# Mutating a minibinder against a phenylacetic acid degradation protein

The target was a phenylacetic acid degradation protein from Sphingomonadales, or possibly one domain of it.

Target sequence: MRDQMADKIDLATFNFGQRGHTDELGLRFVAQGDDWAELAFDYDPKLAMNSDIGILASGPIISLIDTVSGAAIIARNNRFRPMATLDLRIDYMRAATPGRSINARATCYRVARNIAFVRCEAHDGDPDDPVASAMASFFFTAD

Starting 64-residue binder: MRMTIRIRFVIEDGKRYRDVTVDFEDGSIDRFRVDLDEQTIELLESTSPYEPYQRELLGPVLHL

Here is the predicted structure of the unmutated complex.
């Protein structure tokens, strides 16, 4: 049992789709550690750029990356603080395979006063073959 | 397709913006400015042929 576990914030209880466009993704919690989080969403044809081919639009992946990056910061701080994206760079290496879920894991590797720094990768089944890779910074808007 | 997306929070003359640049592997670019106070999006520059992609980006970048 447990116990350090009793003190750790439980990201599985968070509603990541509360604001903005993320409601449409059906984001689900996958896992967390001391300074990282993993979220996913399942394939839905409504998220595709072209219904005939089914290639997933990039917007959903951007939203997933931004959201899981915030979750990683919450995991590292072990509490929620309001925050906003300061800078986000996403390198898309390939299109995601239609029909597959997208998973993303982000790690908050530094917090300096009012800014948190995160790296993130998203993949469609094989974490060693990512669809996109990102680096981000967030600033805290309140305590 | 390979591309790089950069999203940056900017304050200019007391106004809050989100600037978005998409650099596509063919060398084309799209640049947008989201006015976070007015909730408007302005296309600053576009040399890409990817109109459906441009439209697809507008929702996510407004609400980050």
């Amino acid at each position: 049992m447990r116990d350090q576990m009793a003190d750790k914030i439980d990201l599985a209880t968070f509603n990541f789709g509360q604001r903005g466009h993320t409601d449409e993704l059906g984001l689900r919690f996958v896992a967390q550690g001391d300074d990282w989080a993993e979220l996913a969403f399942d394939y839905d044809p409504k998220l595709a750029m072209n219904s005939d081919i089914g290639i997933l639009a990039s917007g959903p992946i951007i939203s997933l990356i931004d959201t899981v990056s915030g979750a990683a910061i919450i995991a590292r701080n072990n509490r929620f603080r309001p925050m906003a994206t300061l800078d986000l760079r996403i390198d898309y290496m390939r299109a995601a395979t239609p029909g597959r879920s997208i998973n993303a894991r982000a790690t908050c590797y530094r917090v300096a006063r009012n800014i948190a720094f995160v790296r993130c990768e998203a993949h469609d089944g094989d974490p060693d073959d990512p669809v996109a890779s990102a680096m981000a910074s967030f600033f805290f808007t309140a305590d | 397709m390979r591309m790089t997306i950069r999203i940056r929070f900017v304050i200019e003359d007391g106004k809050r913006y989100r600037d978005v640049t998409v650099d596509f592997e063919d060398g084309s670019i799209d640049r947008f400015r989201v006015d976070l106070d007015e909730q408007t999006i302005e296309l600053l520059e576009s040399t890409s042929p990817y109109e459906p992609y441009q439209r697809e980006l507008l929702g996510p970048v407004l609400h980050l």

All complexes were modeled, and their binding outcomes are predictions rather than measurements.

The site comprised a target strand, from Thr85 to Tyr92, and a neighboring helix beginning at Ser58. The binder's first strand paired with that strand, its residues 3, 5, 7 and 9 making backbone hydrogen bonds to target Tyr92, Ile90, Leu88 and Leu86, respectively. The binder's helix lay against target Ala57, Ser58, Gly59 and His21. Each round mutated the best design so far.

## Round 1: p.Arg2Phe, p.Ile7Asn, p.Pro60Thr

In this variant, the predicted interaction with the target was greatly weakened. No reliable binding arrangement emerged. Binder Ile7 had packed against target Leu88, so polar asparagine may have suited that spot poorly, although the lost loop arginine and helix proline could also have mattered.

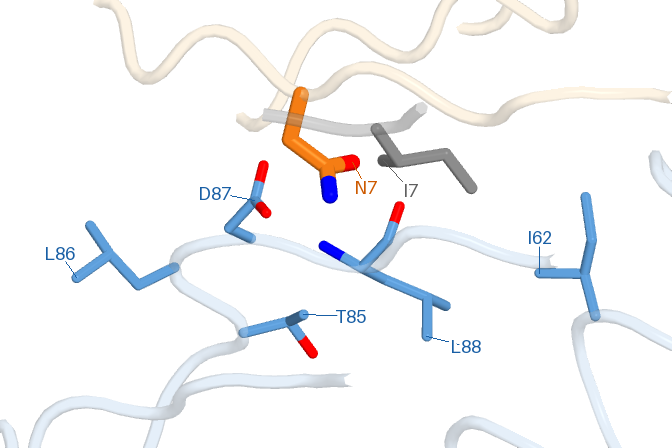
The p.Ile7Asn site near target Leu86 and Leu88, with the old side chain gray, the new one orange and target residues blue. Throughout, dashed lines are the polar contacts of just the one model drawn; a bond that most other predictions lack is treated as absent in the text.

## Round 2: p.Arg6Tyr, p.Ile7Val, p.Glu56Ile

Relative to the starting design, these mutations made a poorer predicted binder. Tyr6 removed a like-charge pairing with target Arg89, and Val7 still touched target Leu88. However, Ile56 could not make the helix glutamate's hydrogen bonds to target Ser58 and Gly59. It rested on target Pro60 instead, and the binder shifted.

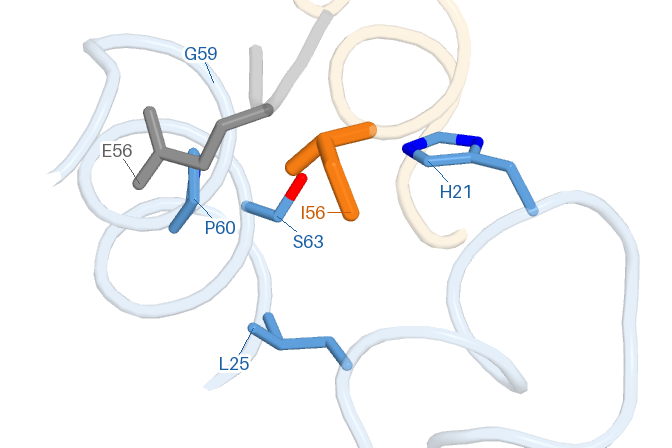
p.Glu56Ile near target Gly59 and Pro60, with the old binder overlaid on the new pose.

## Round 3: p.Arg6His, p.Ile7Asp, p.Tyr53Pro

Modeled recognition of the target was far poorer than in the starting design. The complex could not be placed with confidence. Asp7 may have put a charge against hydrophobic target Leu88, while Pro53 may have disturbed the binder's helix.

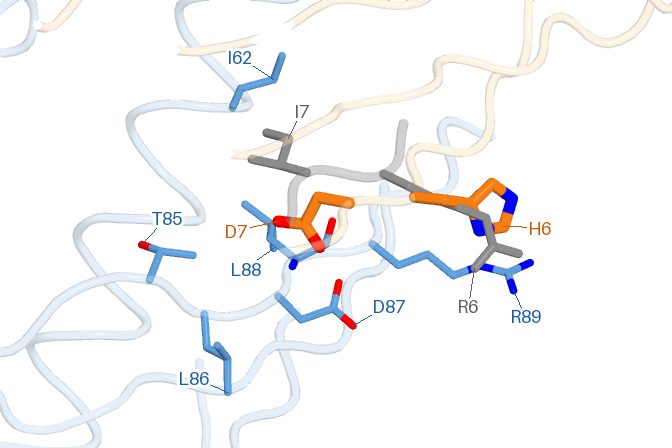
p.Ile7Asp and p.Arg6His near target Leu88 and Arg89, with the variant overlaid on the earlier pose.

## Round 4: p.Phe9Trp, p.Glu56Leu, p.Leu64Ile

This variant's predicted affinity was much lower than the starting design's. Binder Phe9 had paired with target Leu86 and packed against it and Phe139; bulkier tryptophan only grazed target Thr85. In the shifted complex, Leu56 traded the glutamate's hydrogen bonds for packing on target Met49, and terminal Ile64 lost contact with target Asp66.

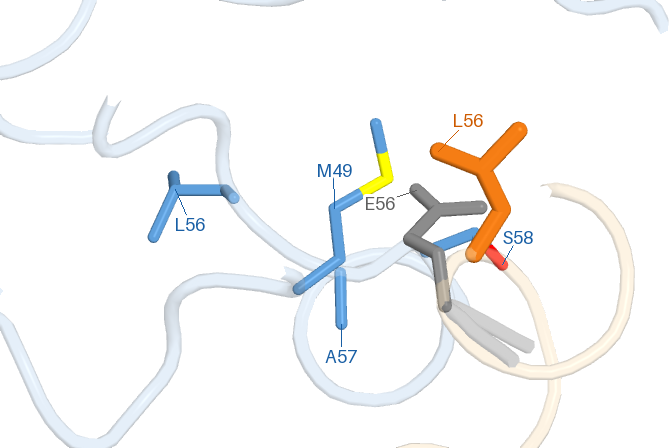
p.Glu56Leu near target Met49 and Ser58, with the old binder overlaid on the new pose.

## Round 5: p.Ile5Ala, p.Phe9Thr, p.Glu56Met

If tested, this variant would be expected to fall far behind the starting design. Ala5 no longer reached target Tyr92, and Thr9 exchanged aromatic packing and strand pairing for a hydrogen bond to target Thr85's backbone. Met56 settled against target Leu25 and Leu47 as the binder moved.

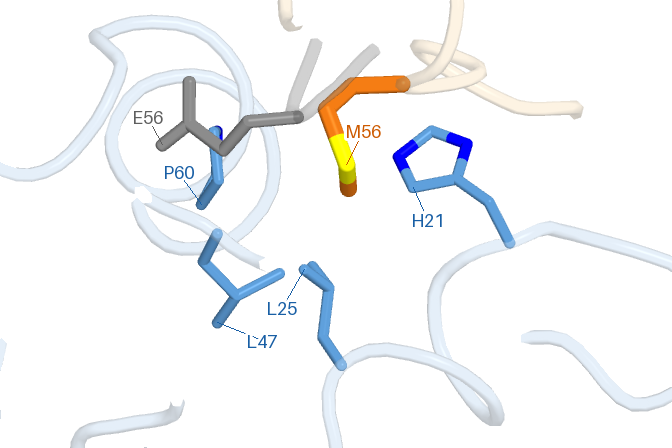
p.Glu56Met near target Leu25 and Leu47, with the old binder overlaid on the new pose.

## Round 6: p.Arg2Ala, p.Ile7Pro, p.Glu56Asp

Here the computed interaction was greatly weakened. The model found no dependable pose. Proline lacks a backbone amide hydrogen, so Pro7 plausibly disrupted pairing with target Leu88, though its effect could not be separated from the others.

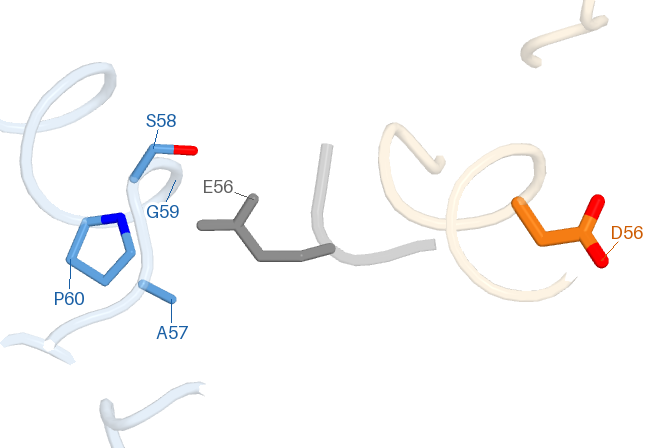
p.Glu56Asp near target Ser58 and Gly59, with the variant overlaid on the earlier pose.

## Round 7: p.Glu56Asn, p.Gly59Tyr, p.Pro60Thr

Relative to the starting design, these helix mutations made a better predicted binder, and all were carried forward. Binder Pro60 had touched target His21 and Gly59; threonine packed against target Gly59, Ile62 and Ser63. That closer fit to the target helix may have helped. Asn56 kept contact with target Ala57 but lost the glutamate's hydrogen bonds, and Tyr59 made no lasting contact.

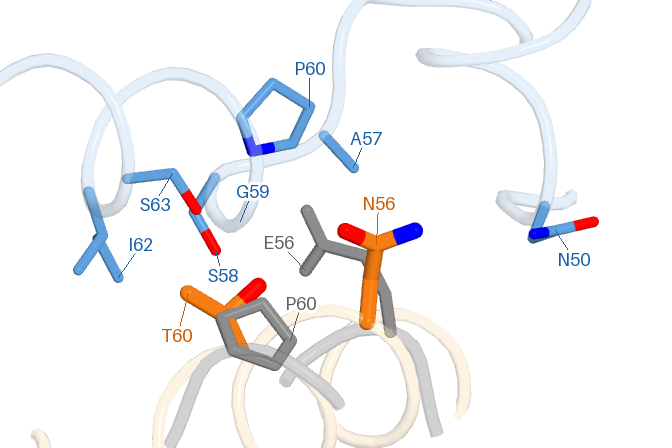
p.Glu56Asn and p.Pro60Thr near target Ala57, Gly59, Ile62 and Ser63.

## Round 8: p.Asp13Gly, p.Thr21His, p.Arg33Glu

Predicted recognition was poorer than in the best design so far, from round 7. These positions, in a loop and the second and third strands, made no persistent target contact before or after. The contacts did not explain the decline.

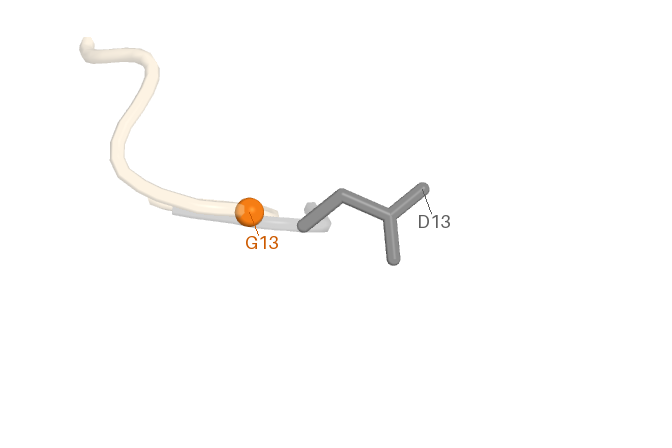
The p.Asp13Gly site, with no target residue close enough to draw.

## Round 9: p.Arg6Asp, p.Ile7Ala, p.Phe9Ile

The variant's computed affinity was much lower than that of the round 7 design. Asp6 formed a salt bridge with target Arg89, but Ala7 stopped packing on target Leu88 and Ile9 missed target Phe139. Backbone pairing survived, suggesting that it could not replace hydrophobic packing.

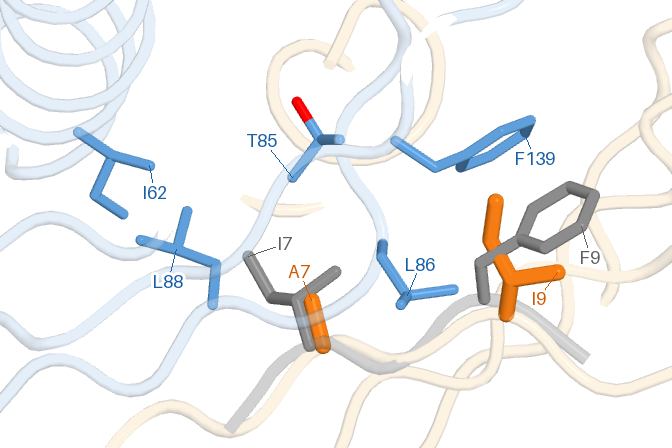
p.Phe9Ile and p.Ile7Ala near target Leu86, Leu88 and Phe139.

## Round 10: p.Thr4Ser, p.Val10Phe, p.Leu57Phe

In a test, this variant would be expected to come out about level with the round 7 design. Ser4 preserved the hydrogen bond to target Asp91, and position 10 stayed clear of the target. In the helix, Phe57 packed against target Ile55 and Ile62, where leucine had made only glancing contact. With no net gain, the mutations were not kept.

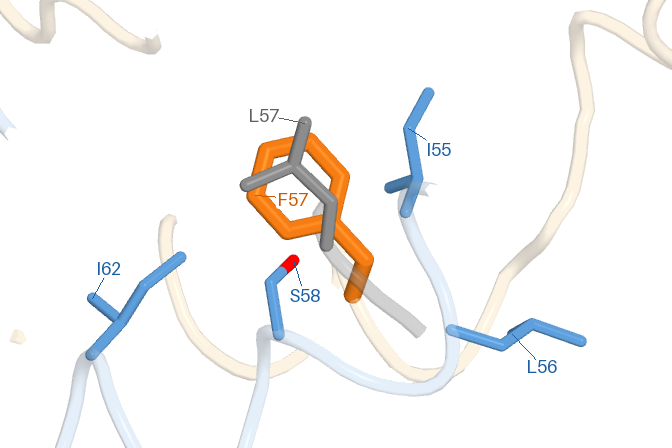
p.Leu57Phe near target Ile55 and Ile62.

## Round 11: p.Met3Ala, p.Ile7Ala, p.Asn56Gln

In this variant, the modeled interaction was greatly weakened. Both alanines kept their backbone hydrogen bonds but lost packing on target Tyr92 and Leu88, again pointing to a need for side-chain bulk. The longer Gln56 left target Ala57 and only brushed target Leu47 and Pro60.

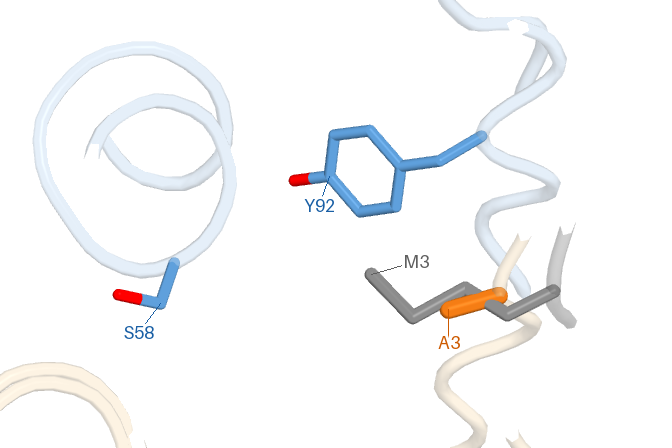
p.Met3Ala near target Ser58 and Tyr92.

## Round 12: p.Ile5Met, p.Ile7Asn, p.Thr60Gln

Relative to the round 7 design, these mutations made a far poorer predicted binder. Met5 packed on target Ile62 instead of Tyr92, and Gln60 lost threonine's hold on the target helix. Although Asn7 added a hydrogen bond to target Leu88's backbone, the binder shifted and its Phe9 left target Phe139.

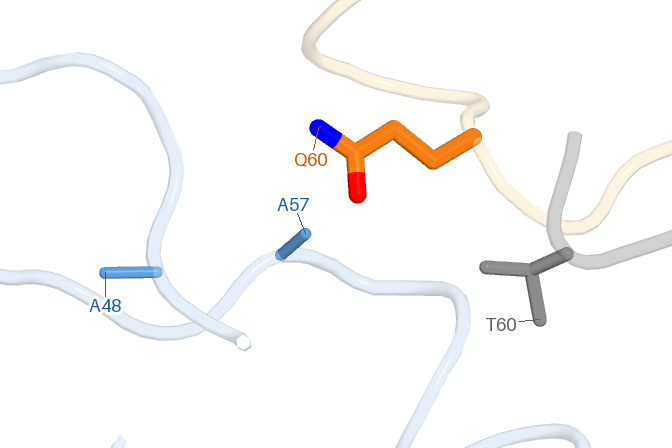
p.Thr60Gln near target Ala48 and Ala57, with the old binder overlaid on the new pose.

## Round 13: p.Met3Arg, p.Pro52Asp, p.Asn56Asp

Predicted recognition improved over the round 7 design, and this variant became the best design so far. Arg3 preserved methionine's pairing and packing with target Tyr92, probably through its long aliphatic stem. Asp56 stayed against target Ala57 and added a hydrogen bond to the backbone of target Gly59, near the start of the target helix, where a negative charge is generally favorable. Loop residue Asp52 only grazed target Met49, while binder Arg2 gained a hydrogen bond to target Met93's backbone. No single mutation could be credited.

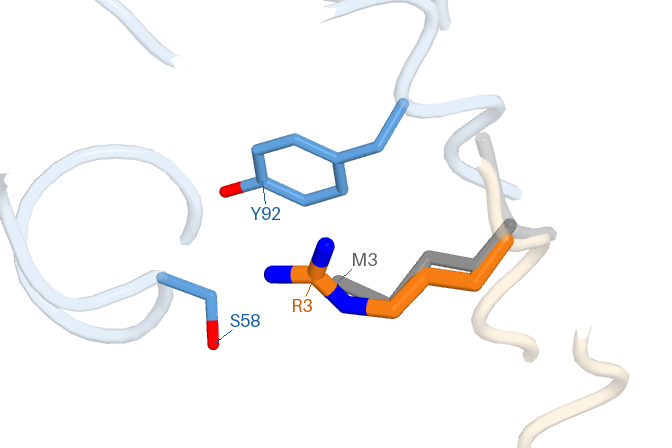
p.Met3Arg near target Ser58 and Tyr92.

## Round 14: p.Arg55Tyr, p.Thr60Pro, p.His63Asn

This variant's modeled affinity was much lower than that of the round 13 design. Restoring binder Pro60 removed that position's packing on target Ile62 and may have strained the binder's helix. Asn63 kept histidine's contact with target His21 and added a hydrogen bond, while position 55 remained off the interface.

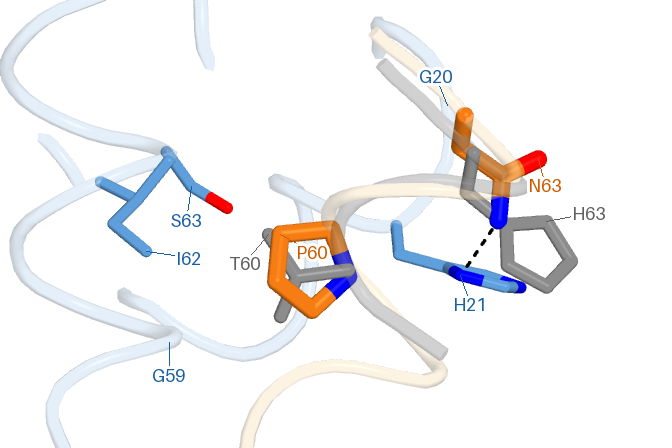
p.His63Asn and p.Thr60Pro near target His21, Gly59 and Ile62.

## Round 15: p.Arg6Tyr, p.Arg8Ile, p.Leu64Glu

If tested, this variant would be expected to trail the round 13 design by a wide margin. Tyr6 packed on target Arg89, and Ile8, like the arginine before it, skimmed target Leu86 and Asp87. Glu64 formed a salt bridge with target Arg19 but abandoned leucine's contact with target Asp66, possibly through charge repulsion.

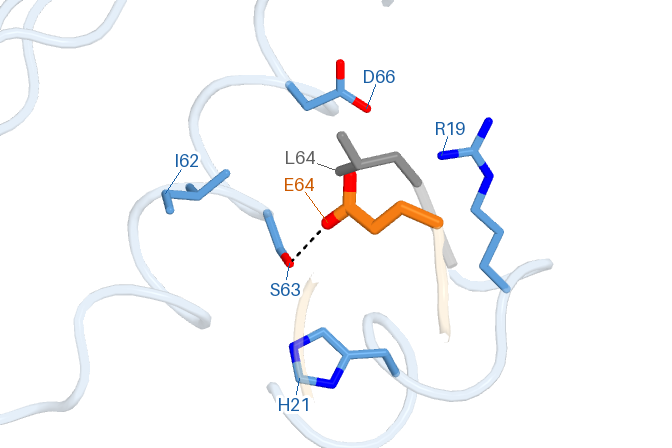
p.Leu64Glu near target Arg19 and Asp66.

## Round 16: p.Ile5Val, p.Arg8Tyr, p.Leu64Val

Here the predicted interaction was greatly weakened relative to the round 13 design. Val5 kept isoleucine's partners, Tyr8 packed on target Asp87, and Val64 touched target Asp66 and Thr85. These contacts offered no clear explanation for the drop.

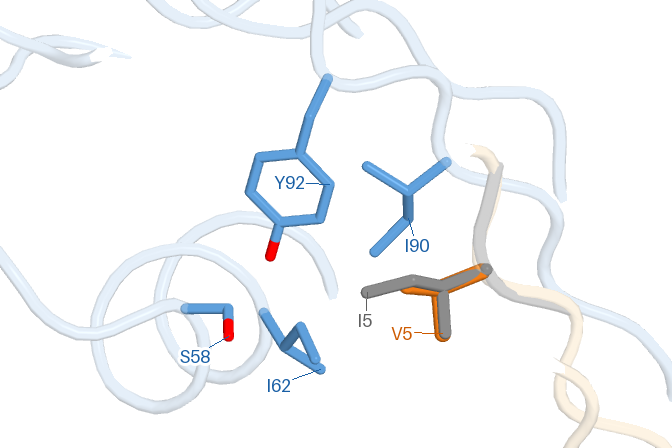
p.Ile5Val near target Ile90 and Tyr92.

## The final design

The best design came from round 13 and carried p.Met3Arg, p.Pro52Asp, p.Glu56Asp, p.Gly59Tyr and p.Pro60Thr. It was predicted to bind far better than the starting design, with a confidently modeled interface.

Final sequence: MRRTIRIRFVIEDGKRYRDVTVDFEDGSIDRFRVDLDEQTIELLESTSPYEDYQRDLLYTVLHL

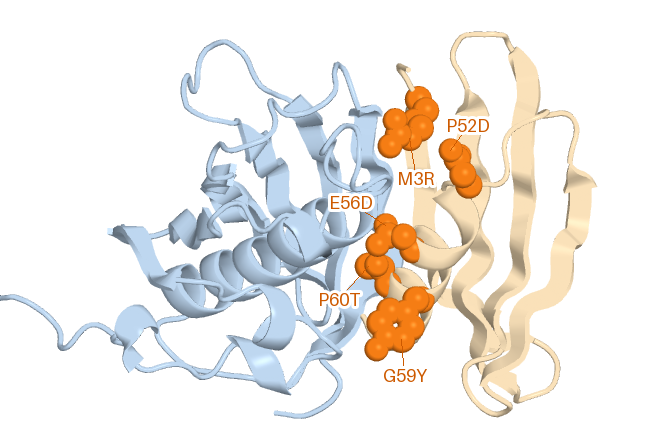
The final complex, with the target pale blue, the binder pale orange and side chains differing from the start as orange spheres.

## What this target wants from a binder

The predictions favor a paired strand with substantial side chains: a long residue at binder position 3 and isoleucine at 5 against target Tyr92, Ile7 against target Leu88, and Phe9 against target Leu86 and Phe139. Serine or threonine at position 4 can hydrogen-bond to target Asp91.

In the binder's helix, they favor a short polar residue at 56, with aspartate reaching the backbone of target Gly59, and threonine at 60 against target Gly59 and Ile62. The favored designs also retained His63 against target His21 and Leu64 against target Asp66.

The predictions disfavor small, polar or proline replacements at 7, replacement of Ile5 or Phe9, and hydrophobic residues at 56, which always accompanied a shifted pose. New salt bridges did not rescue variants that lost packing. Because mutations always came in groups, these preferences remain inferences.